# Mutating an antibody Fv against a DUF2141 domain-containing protein

The target was a DUF2141 domain-containing protein from Sphingomonadaceae: MRRLLPALIALPLLSAAAPESGVLTIDVGNVRVGKGVVHVDVCPEAKFLKEDCPWSGNARARVGETRVTVGNLPAGRYAVQAFLDENGNGKVDRGFLGIPKEGVGFSNDAKIRLGPPKFADAEFAFDGTGRTIRLNLRYFTGPSGPPAR

The starting Fv, numbered sequentially along each chain, was: VH: DVQLQESGPSLVKPSQTLSLTCSVTGDLENMYLWSWIRKFPGNRLEYMGYVTKEGEAYYNPSLKSRISITRDTSKNQYYLDLNSVTTEDTATYYCANLQDNYWGQGTLVTVSA VL: DIVLTQSPATLSVTPGNSVSLSCRASQSVSNNLHWYQQKSHESPRLLIKAASELESGIPSRFSGSGSGTDFTLSINSVETEDFGMYFCQQDKTLPVTFGGGTKLEIK

Co-folded model of the target and the binder:
Amino acid sequence: MRRLLPALIALPLLSAAAPESGVLTIDVGNVRVGKGVVHVDVCPEAKFLKEDCPWSGNARARVGETRVTVGNLPAGRYAVQAFLDENGNGKVDRGFLGIPKEGVGFSNDAKIRLGPPKFADAEFAFDGTGRTIRLNLRYFTGPSGPPAR
Amino acid sequence: DVQLQESGPSLVKPSQTLSLTCSVTGDLENMYLWSWIRKFPGNRLEYMGYVTKEGEAYYNPSLKSRISITRDTSKNQYYLDLNSVTTEDTATYYCANLQDNYWGQGTLVTVSA
Amino acid sequence: DIVLTQSPATLSVTPGNSVSLSCRASQSVSNNLHWYQQKSHESPRLLIKAASELESGIPSRFSGSGSGTDFTLSINSVETEDFGMYFCQQDKTLPVTFGGGTKLEIK
């Protein structure tokens, strides 16, 4: 016996399934010490390398690898910038010519020389659902990574 | 511990090239950038330039195309070449790592006929 | 180039007294201003980094202050070992530049 089609049921499910934002997970490698905080910024091009990046995350530093999550990230193109804040002062400590004293890293392991990479070198697409990326910290003074296990 | 030592001639004739070597010993892990600085008679200091671990160099515009700073990472040596010297290039020459605060002892180079 | 003007050029002091040395930049260097001591026939010795941070191993009688364009090195209770040349140095903008120096001498 044919009942009236439950066509009305399909409309709510389609609306509830459309994601508007999601979670970006960043696995930050080469963390040399387990003190302080690993900080990441997830930046659109206009905010790349700026202090007011709209999405960010922190995690307590764990030697080797530290996972940081950033929620409510809409679909778009972003670059991640990360640093190990060993002394807890909330910023990248710098020395001669602004060279970082603490670990820094970018998405795609974009190369760091005597300046930050270009956005194009660090950019990736996020589809608004969920994604895990990995980057490694680089050091310009002190140990180059965690002690050997 | 890290030590820097400058070496090269103490006397150079005008119009010749002054060539110095900075030899680095000790734990060099993550040392990234090496500078050359000179001190003139009368205590004026001039930053000459740097070379990075990757071989990227910067030269003070006051020295223009006369200067070259290079490196050999397999020998842990860093080189300064200064072309077409005059008596005004007479100075004590230092190599340094300013990020980690290491200085060589300095070497006096006299430019004289 | 950023010009660093140090004053006075020479400062005569009796040991035990305190002094202040001035460094003025021709444009802002933020806190990227460092202080060195240099005695005859020695390499420069870093005293103060980032305007006010005392370098490890430097006596606490040395201190630094200022930001932007005006900086001061202070020496409380000058000791005989403190006589020599003092230079400020900026690394905010390439080329790195040094001040002309202040000679600290016994009165």

All structures and binding changes here were computed by structure prediction rather than measured.

## Heavy-chain Y32K and L33W

Following heavy-chain mutations Y to K at position 32 and L to W at position 33, predicted binding was greatly impaired. Y32 had rested against target L114 and F140, and L33 against target F96, I99 and L114. The variant could not be placed reliably. Added charge or bulk may have suited this hydrophobic surface poorly.

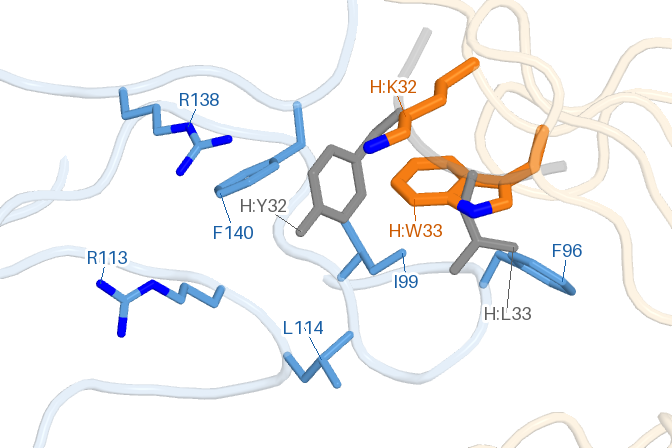
Heavy-chain Y32K and L33W near target F96, I99, L114 and F140, with old side chains gray, new ones orange and target residues blue. These views use one predicted model apiece and draw its polar contacts as dashes; the discussion ignores those that don't recur across predictions.

## Heavy-chain Y32F and light-chain L94W

With heavy-chain Y to F at position 32 and light-chain L to W at position 94, modelled binding came out weaker than for the running best. F32 kept target F140 but exchanged L114 for I99, while W94 touched target L97 as leucine had. Heavy-chain L33 also lost target L114, and despite gains elsewhere, the rearranged packing seemed less favorable.

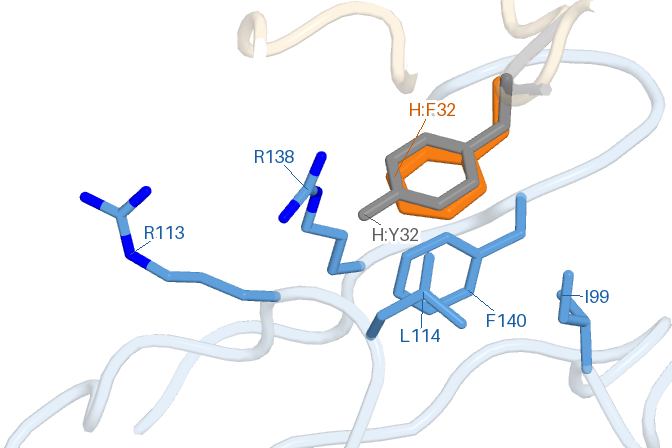
Heavy-chain Y32F with target I99, L114 and F140.

## Heavy-chain Q99P

Mutating heavy-chain Q to P at position 99 was predicted to compromise binding severely. In CDR-H3, the glutamine had hydrogen-bonded to the backbone of target F96 and I99. Proline, which has no hydrogen to donate, merely touched F96, and neighboring heavy-chain D100 lost its bond to target T141. Those polar links probably anchored the loop.

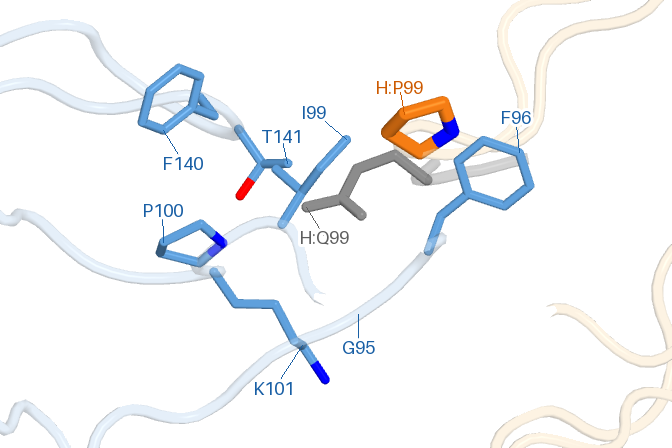
Heavy-chain Q99P with target F96, I99 and T141.

## Heavy-chain Y50Q and E56D

After heavy-chain mutations Y to Q at position 50 and E to D at position 56, the complex showed much poorer predicted binding. In CDR-H2, Y50 had lain against target L97 and L114, whereas E56 only grazed target R113 and L114. No dependable pose emerged, and losing the aromatic ring between the leucines was the likelier cause.

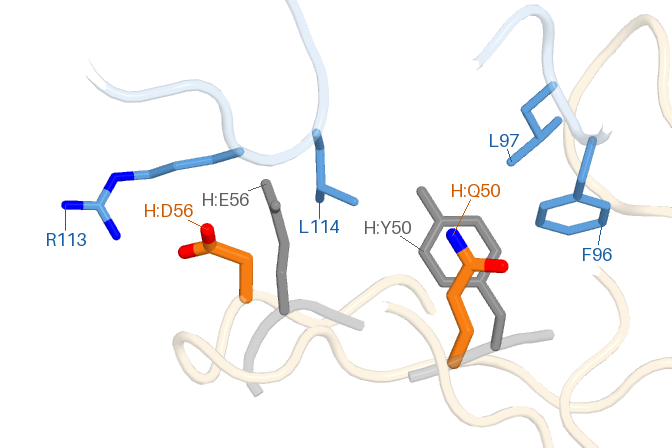
Heavy-chain Y50Q and E56D with target L97, R113 and L114.

## Light-chain D91T

With light-chain D to T at position 91, computed binding fell below that of the running best. Both side chains touched target F96, but only aspartate hydrogen-bonded to the backbone of target L97. Heavy-chain Y47 also lost contact with F96. The carboxylate apparently helped hold this hydrophobic stretch in place.

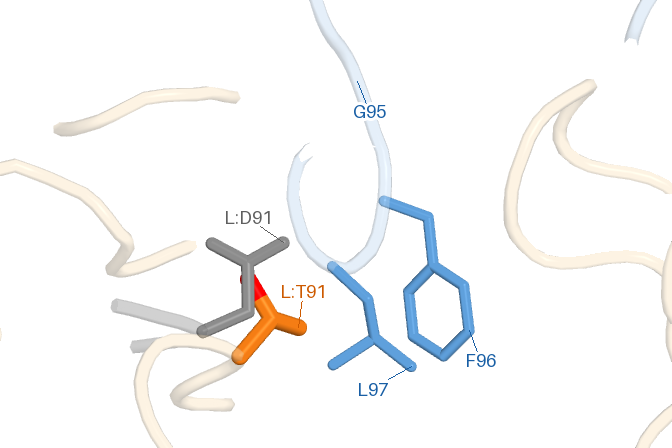
Light-chain D91T with target F96 and L97.

## Heavy-chain N30S

Mutating heavy-chain N to S at position 30 was expected to improve binding. In CDR-H1, asparagine had spread along the target loop from Y139 to S144. Serine kept to Y139, F140 and T141, retaining the backbone hydrogen bond to G142 but not to P143, while heavy-chain E54 gained contact with target R113. A smaller polar residue may have let the loop settle better. This variant became the running best.

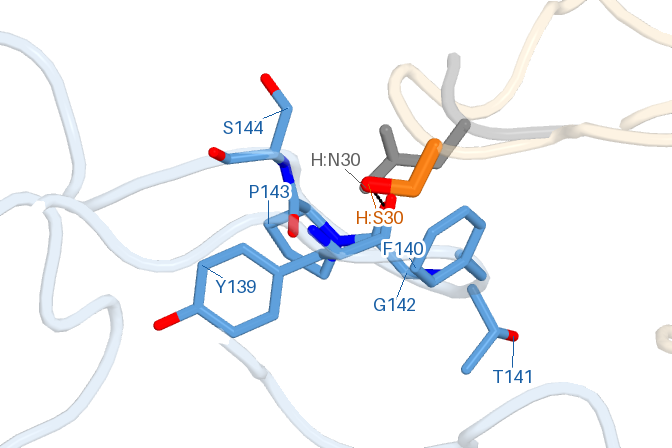
Heavy-chain N30S beside target Y139 through S144.

## Heavy-chain S30G and light-chain L94P

Following heavy-chain S to G at position 30 and light-chain L to P at position 94, modelled binding dropped sharply. Glycine made a main-chain hydrogen bond with target G142 but lost serine's packing, and heavy-chain E29 let go of target S144. P94 still touched target L97. Since both mutations alter backbone flexibility, either could have unsettled the fit.

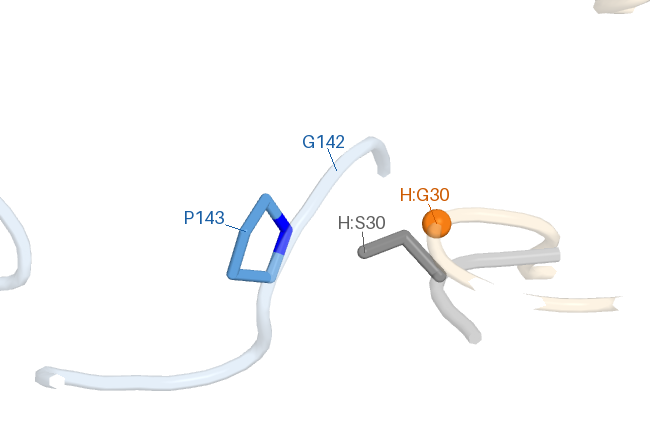
Heavy-chain S30G near target G142 and P143, with the old binder laid onto the new pose.

## Heavy-chain L33G and Q99L

With heavy-chain L to G at position 33 and Q to L at position 99, predicted binding was far weaker than for the running best. The complex had no trustworthy arrangement. Glycine removed a side chain that met target F96, I99 and L114, and leucine could not reproduce glutamine's bonds to the target backbone at F96, I99 and P100.

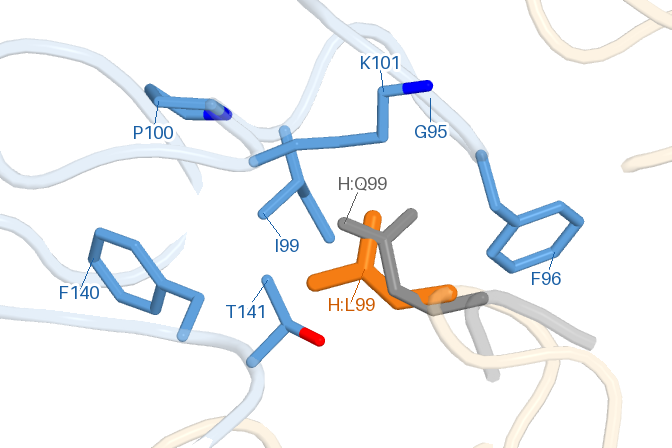
Heavy-chain Q99L with target F96, I99 and P100.

## Heavy-chain Y50K and L98I

Mutating heavy-chain Y to K at position 50 and L to I at position 98 was predicted to weaken binding greatly. Y50 had covered target L97 and L114, and L98 had touched target F96, but the new pose was uncertain. As with glutamine, a polar replacement for the ring was suspect, though isoleucine's branching might also have mattered.

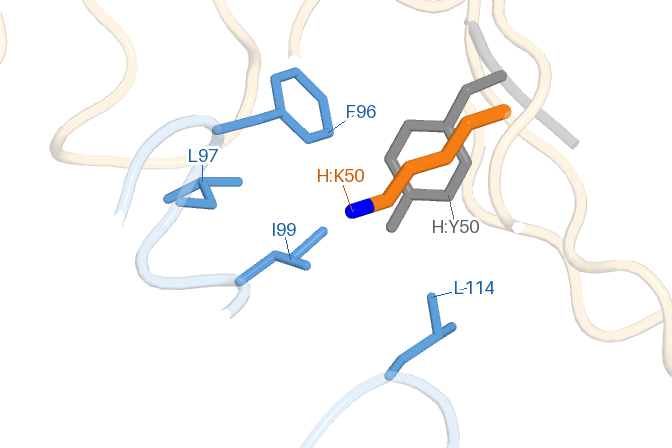
Heavy-chain Y50K with target L97 and L114.

## Heavy-chain Q99D and light-chain T93S

After heavy-chain Q to D at position 99 and light-chain T to S at position 93, computed binding was heavily impaired. D99 gained a salt bridge to target K101 and kept a bond to the F96 backbone, but lost those to I99 and P100. Heavy-chain E29 also released target S144, while neither residue at light-chain 93 made lasting contact. The charge pair seemed a poor substitute for glutamine's longer reach and donor amide.

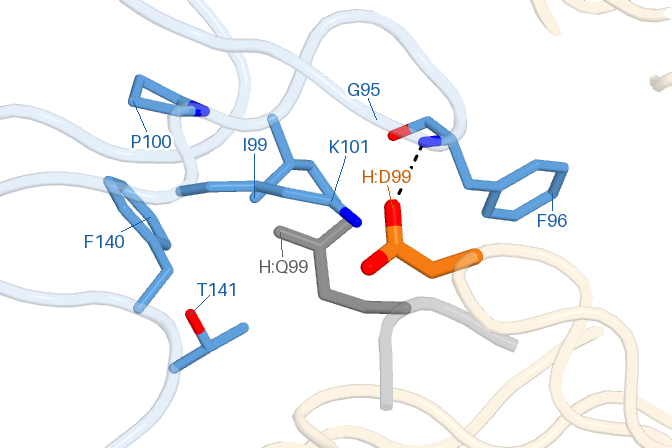
Heavy-chain Q99D with target F96, I99, P100 and K101.

## Heavy-chain L33F and L98K

With heavy-chain L to F at position 33 and L to K at position 98, modelled binding came out far below the running best. Both leucines had bordered target F96, and no convincing pose formed without them. Crowding by the ring or burial of the charge could explain this.

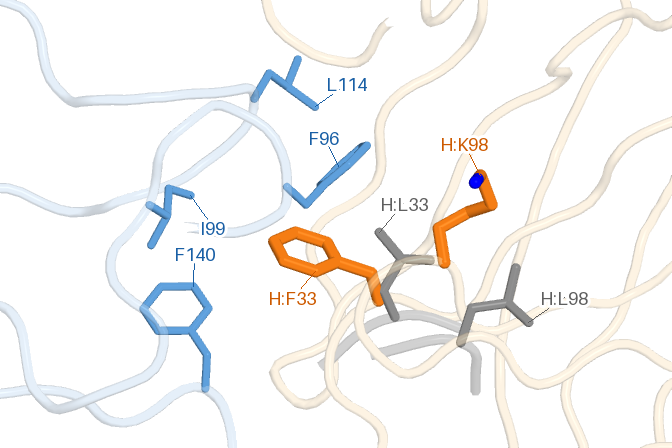
Heavy-chain L33F and L98K with target F96, I99 and L114.

## Heavy-chain E54M and light-chain D91V

Mutating heavy-chain E to M at position 54 and light-chain D to V at position 91 was expected to compromise binding badly. M54 made no stable contact, giving up glutamate's salt bridge to target R138 and its contact with R113. V91, like threonine, touched target F96 without bonding to the L97 backbone. Both losses plausibly contributed.

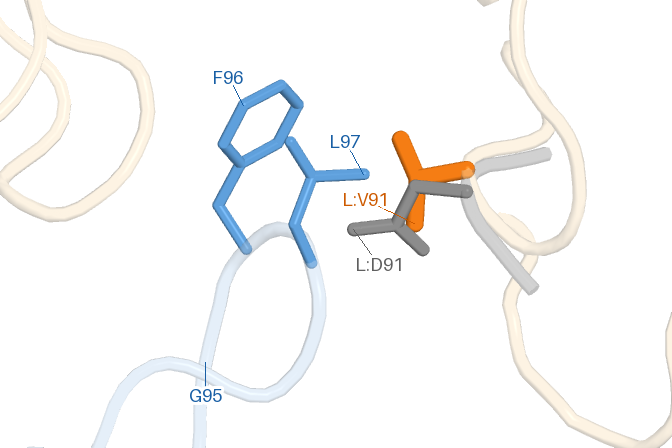
Light-chain D91V with target F96 and L97.

## Heavy-chain L98M and light-chain N32K

Following heavy-chain L to M at position 98 and light-chain N to K at position 32, the complex showed improved predicted binding. Methionine kept leucine's contact with target F96. In CDR-L1, the longer lysine hydrogen-bonded to the backbone of target G95, where asparagine had made no steady contact. Either flexible packing or the new bond could have helped, and both mutations were carried forward.

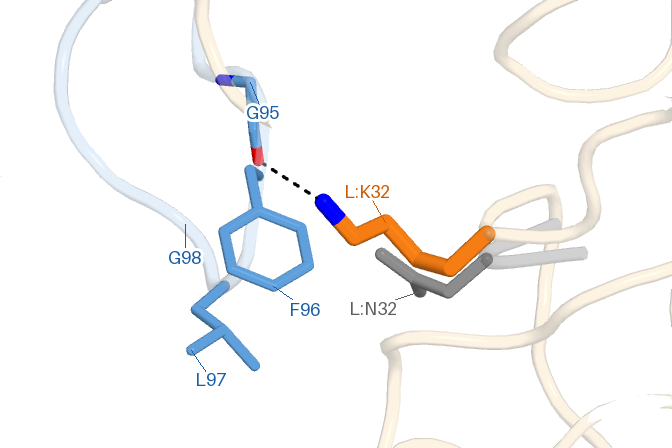
Light-chain N32K with target G95 and F96.

## Heavy-chain L33I and E54D

With heavy-chain L to I at position 33 and E to D at position 54, computed binding was stronger than for the running best. I33 kept target F96 and I99 but lost L114, and the shorter D54 preserved the salt bridge to target R138. The contacts did not explain the gain, though both mutations conserved the local chemistry. The pair joined the running best.

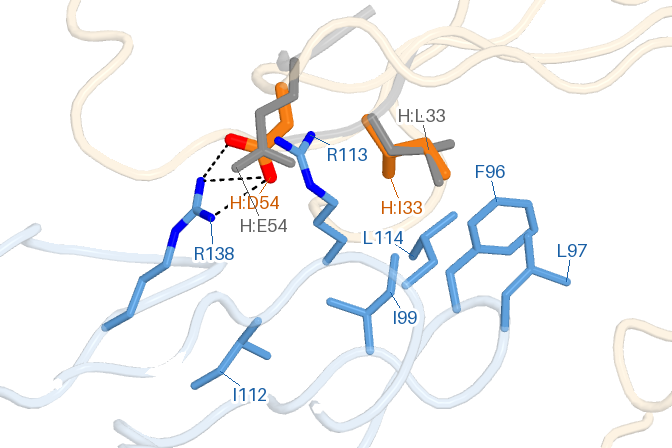
Heavy-chain L33I and E54D with target F96, I99, L114 and R138.

## Heavy-chain Y32W and light-chain K49W

Mutating heavy-chain Y to W at position 32 and light-chain K to W at position 49 was predicted to reduce binding steeply. W32 exchanged target R138 for R113, while W49 replaced a like-charge encounter with target K101 by packing against it. However, heavy-chain E29 and S30 lost hydrogen bonds to target S144 and G142, suggesting that added bulk displaced CDR-H1.

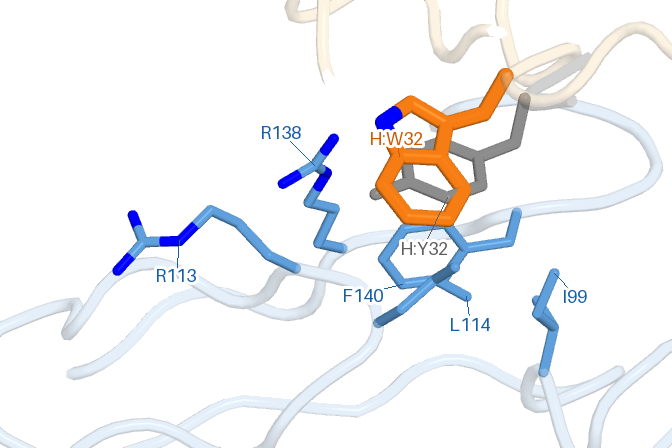
Heavy-chain Y32W with target R113, L114, R138 and F140.

## Heavy-chain Y32F

After heavy-chain Y to F at position 32, modelled binding was essentially unchanged, and tyrosine was retained. Phenylalanine kept target I99, L114 and F140 and lost R138, so the hydroxyl appeared dispensable. This cast suspicion on light-chain L94W in the earlier pairing, although the background had since changed.

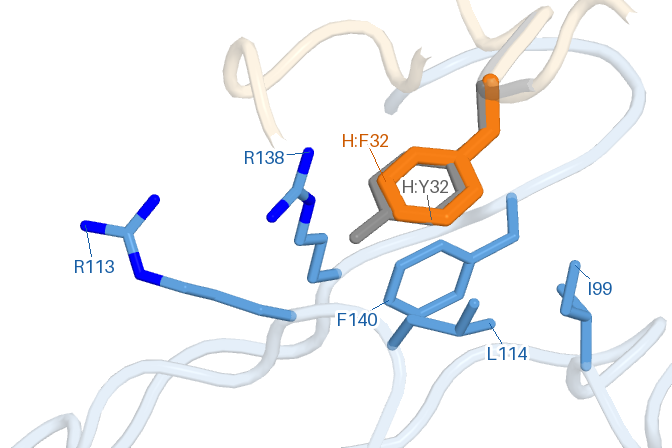
Heavy-chain Y32F with target I99, L114, R138 and F140.

## The final design and the target's preferences

The best design combined heavy-chain N30S, L33I, E54D and L98M with light-chain N32K. Its interface was modelled confidently, although the bond from light-chain K32 to target G95 did not persist. Its predicted binding was far better than at the start.

The final sequence was: VH: DVQLQESGPSLVKPSQTLSLTCSVTGDLESMYIWSWIRKFPGNRLEYMGYVTKDGEAYYNPSLKSRISITRDTSKNQYYLDLNSVTTEDTATYYCANMQDNYWGQGTLVTVSA VL: DIVLTQSPATLSVTPGNSVSLSCRASQSVSNKLHWYQQKSHESPRLLIKAASELESGIPSRFSGSGSGTDFTLSINSVETEDFGMYFCQQDKTLPVTFGGGTKLEIK

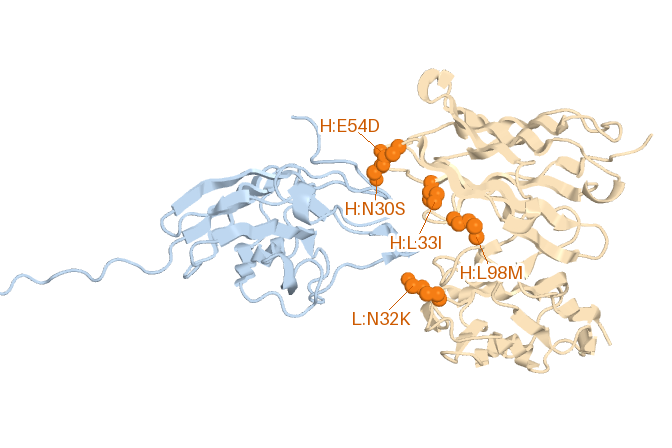
The final complex, with the target pale blue, the binder pale orange and side chains differing from the start as orange spheres.

The predictions favored closely fitted hydrophobic cover for target F96, L97, I99, L114 and F140. This meant isoleucine at heavy-chain 33, methionine at 98, tyrosine or phenylalanine at 32, tyrosine at 50, and leucine at light-chain 94.

They also favored polar partners for the target's exposed backbone: heavy-chain Q99 for F96, I99 and P100, light-chain D91 for L97, and a small heavy-chain S30 beside E29 for the loop ending at S144. An acid at heavy-chain 54 complemented target R138.

The changes to avoid, on these predictions, were replacing heavy-chain Q99 or light-chain D91 and introducing lysine, bulkier rings or glycine at the packed positions, although most of that evidence came from paired mutations.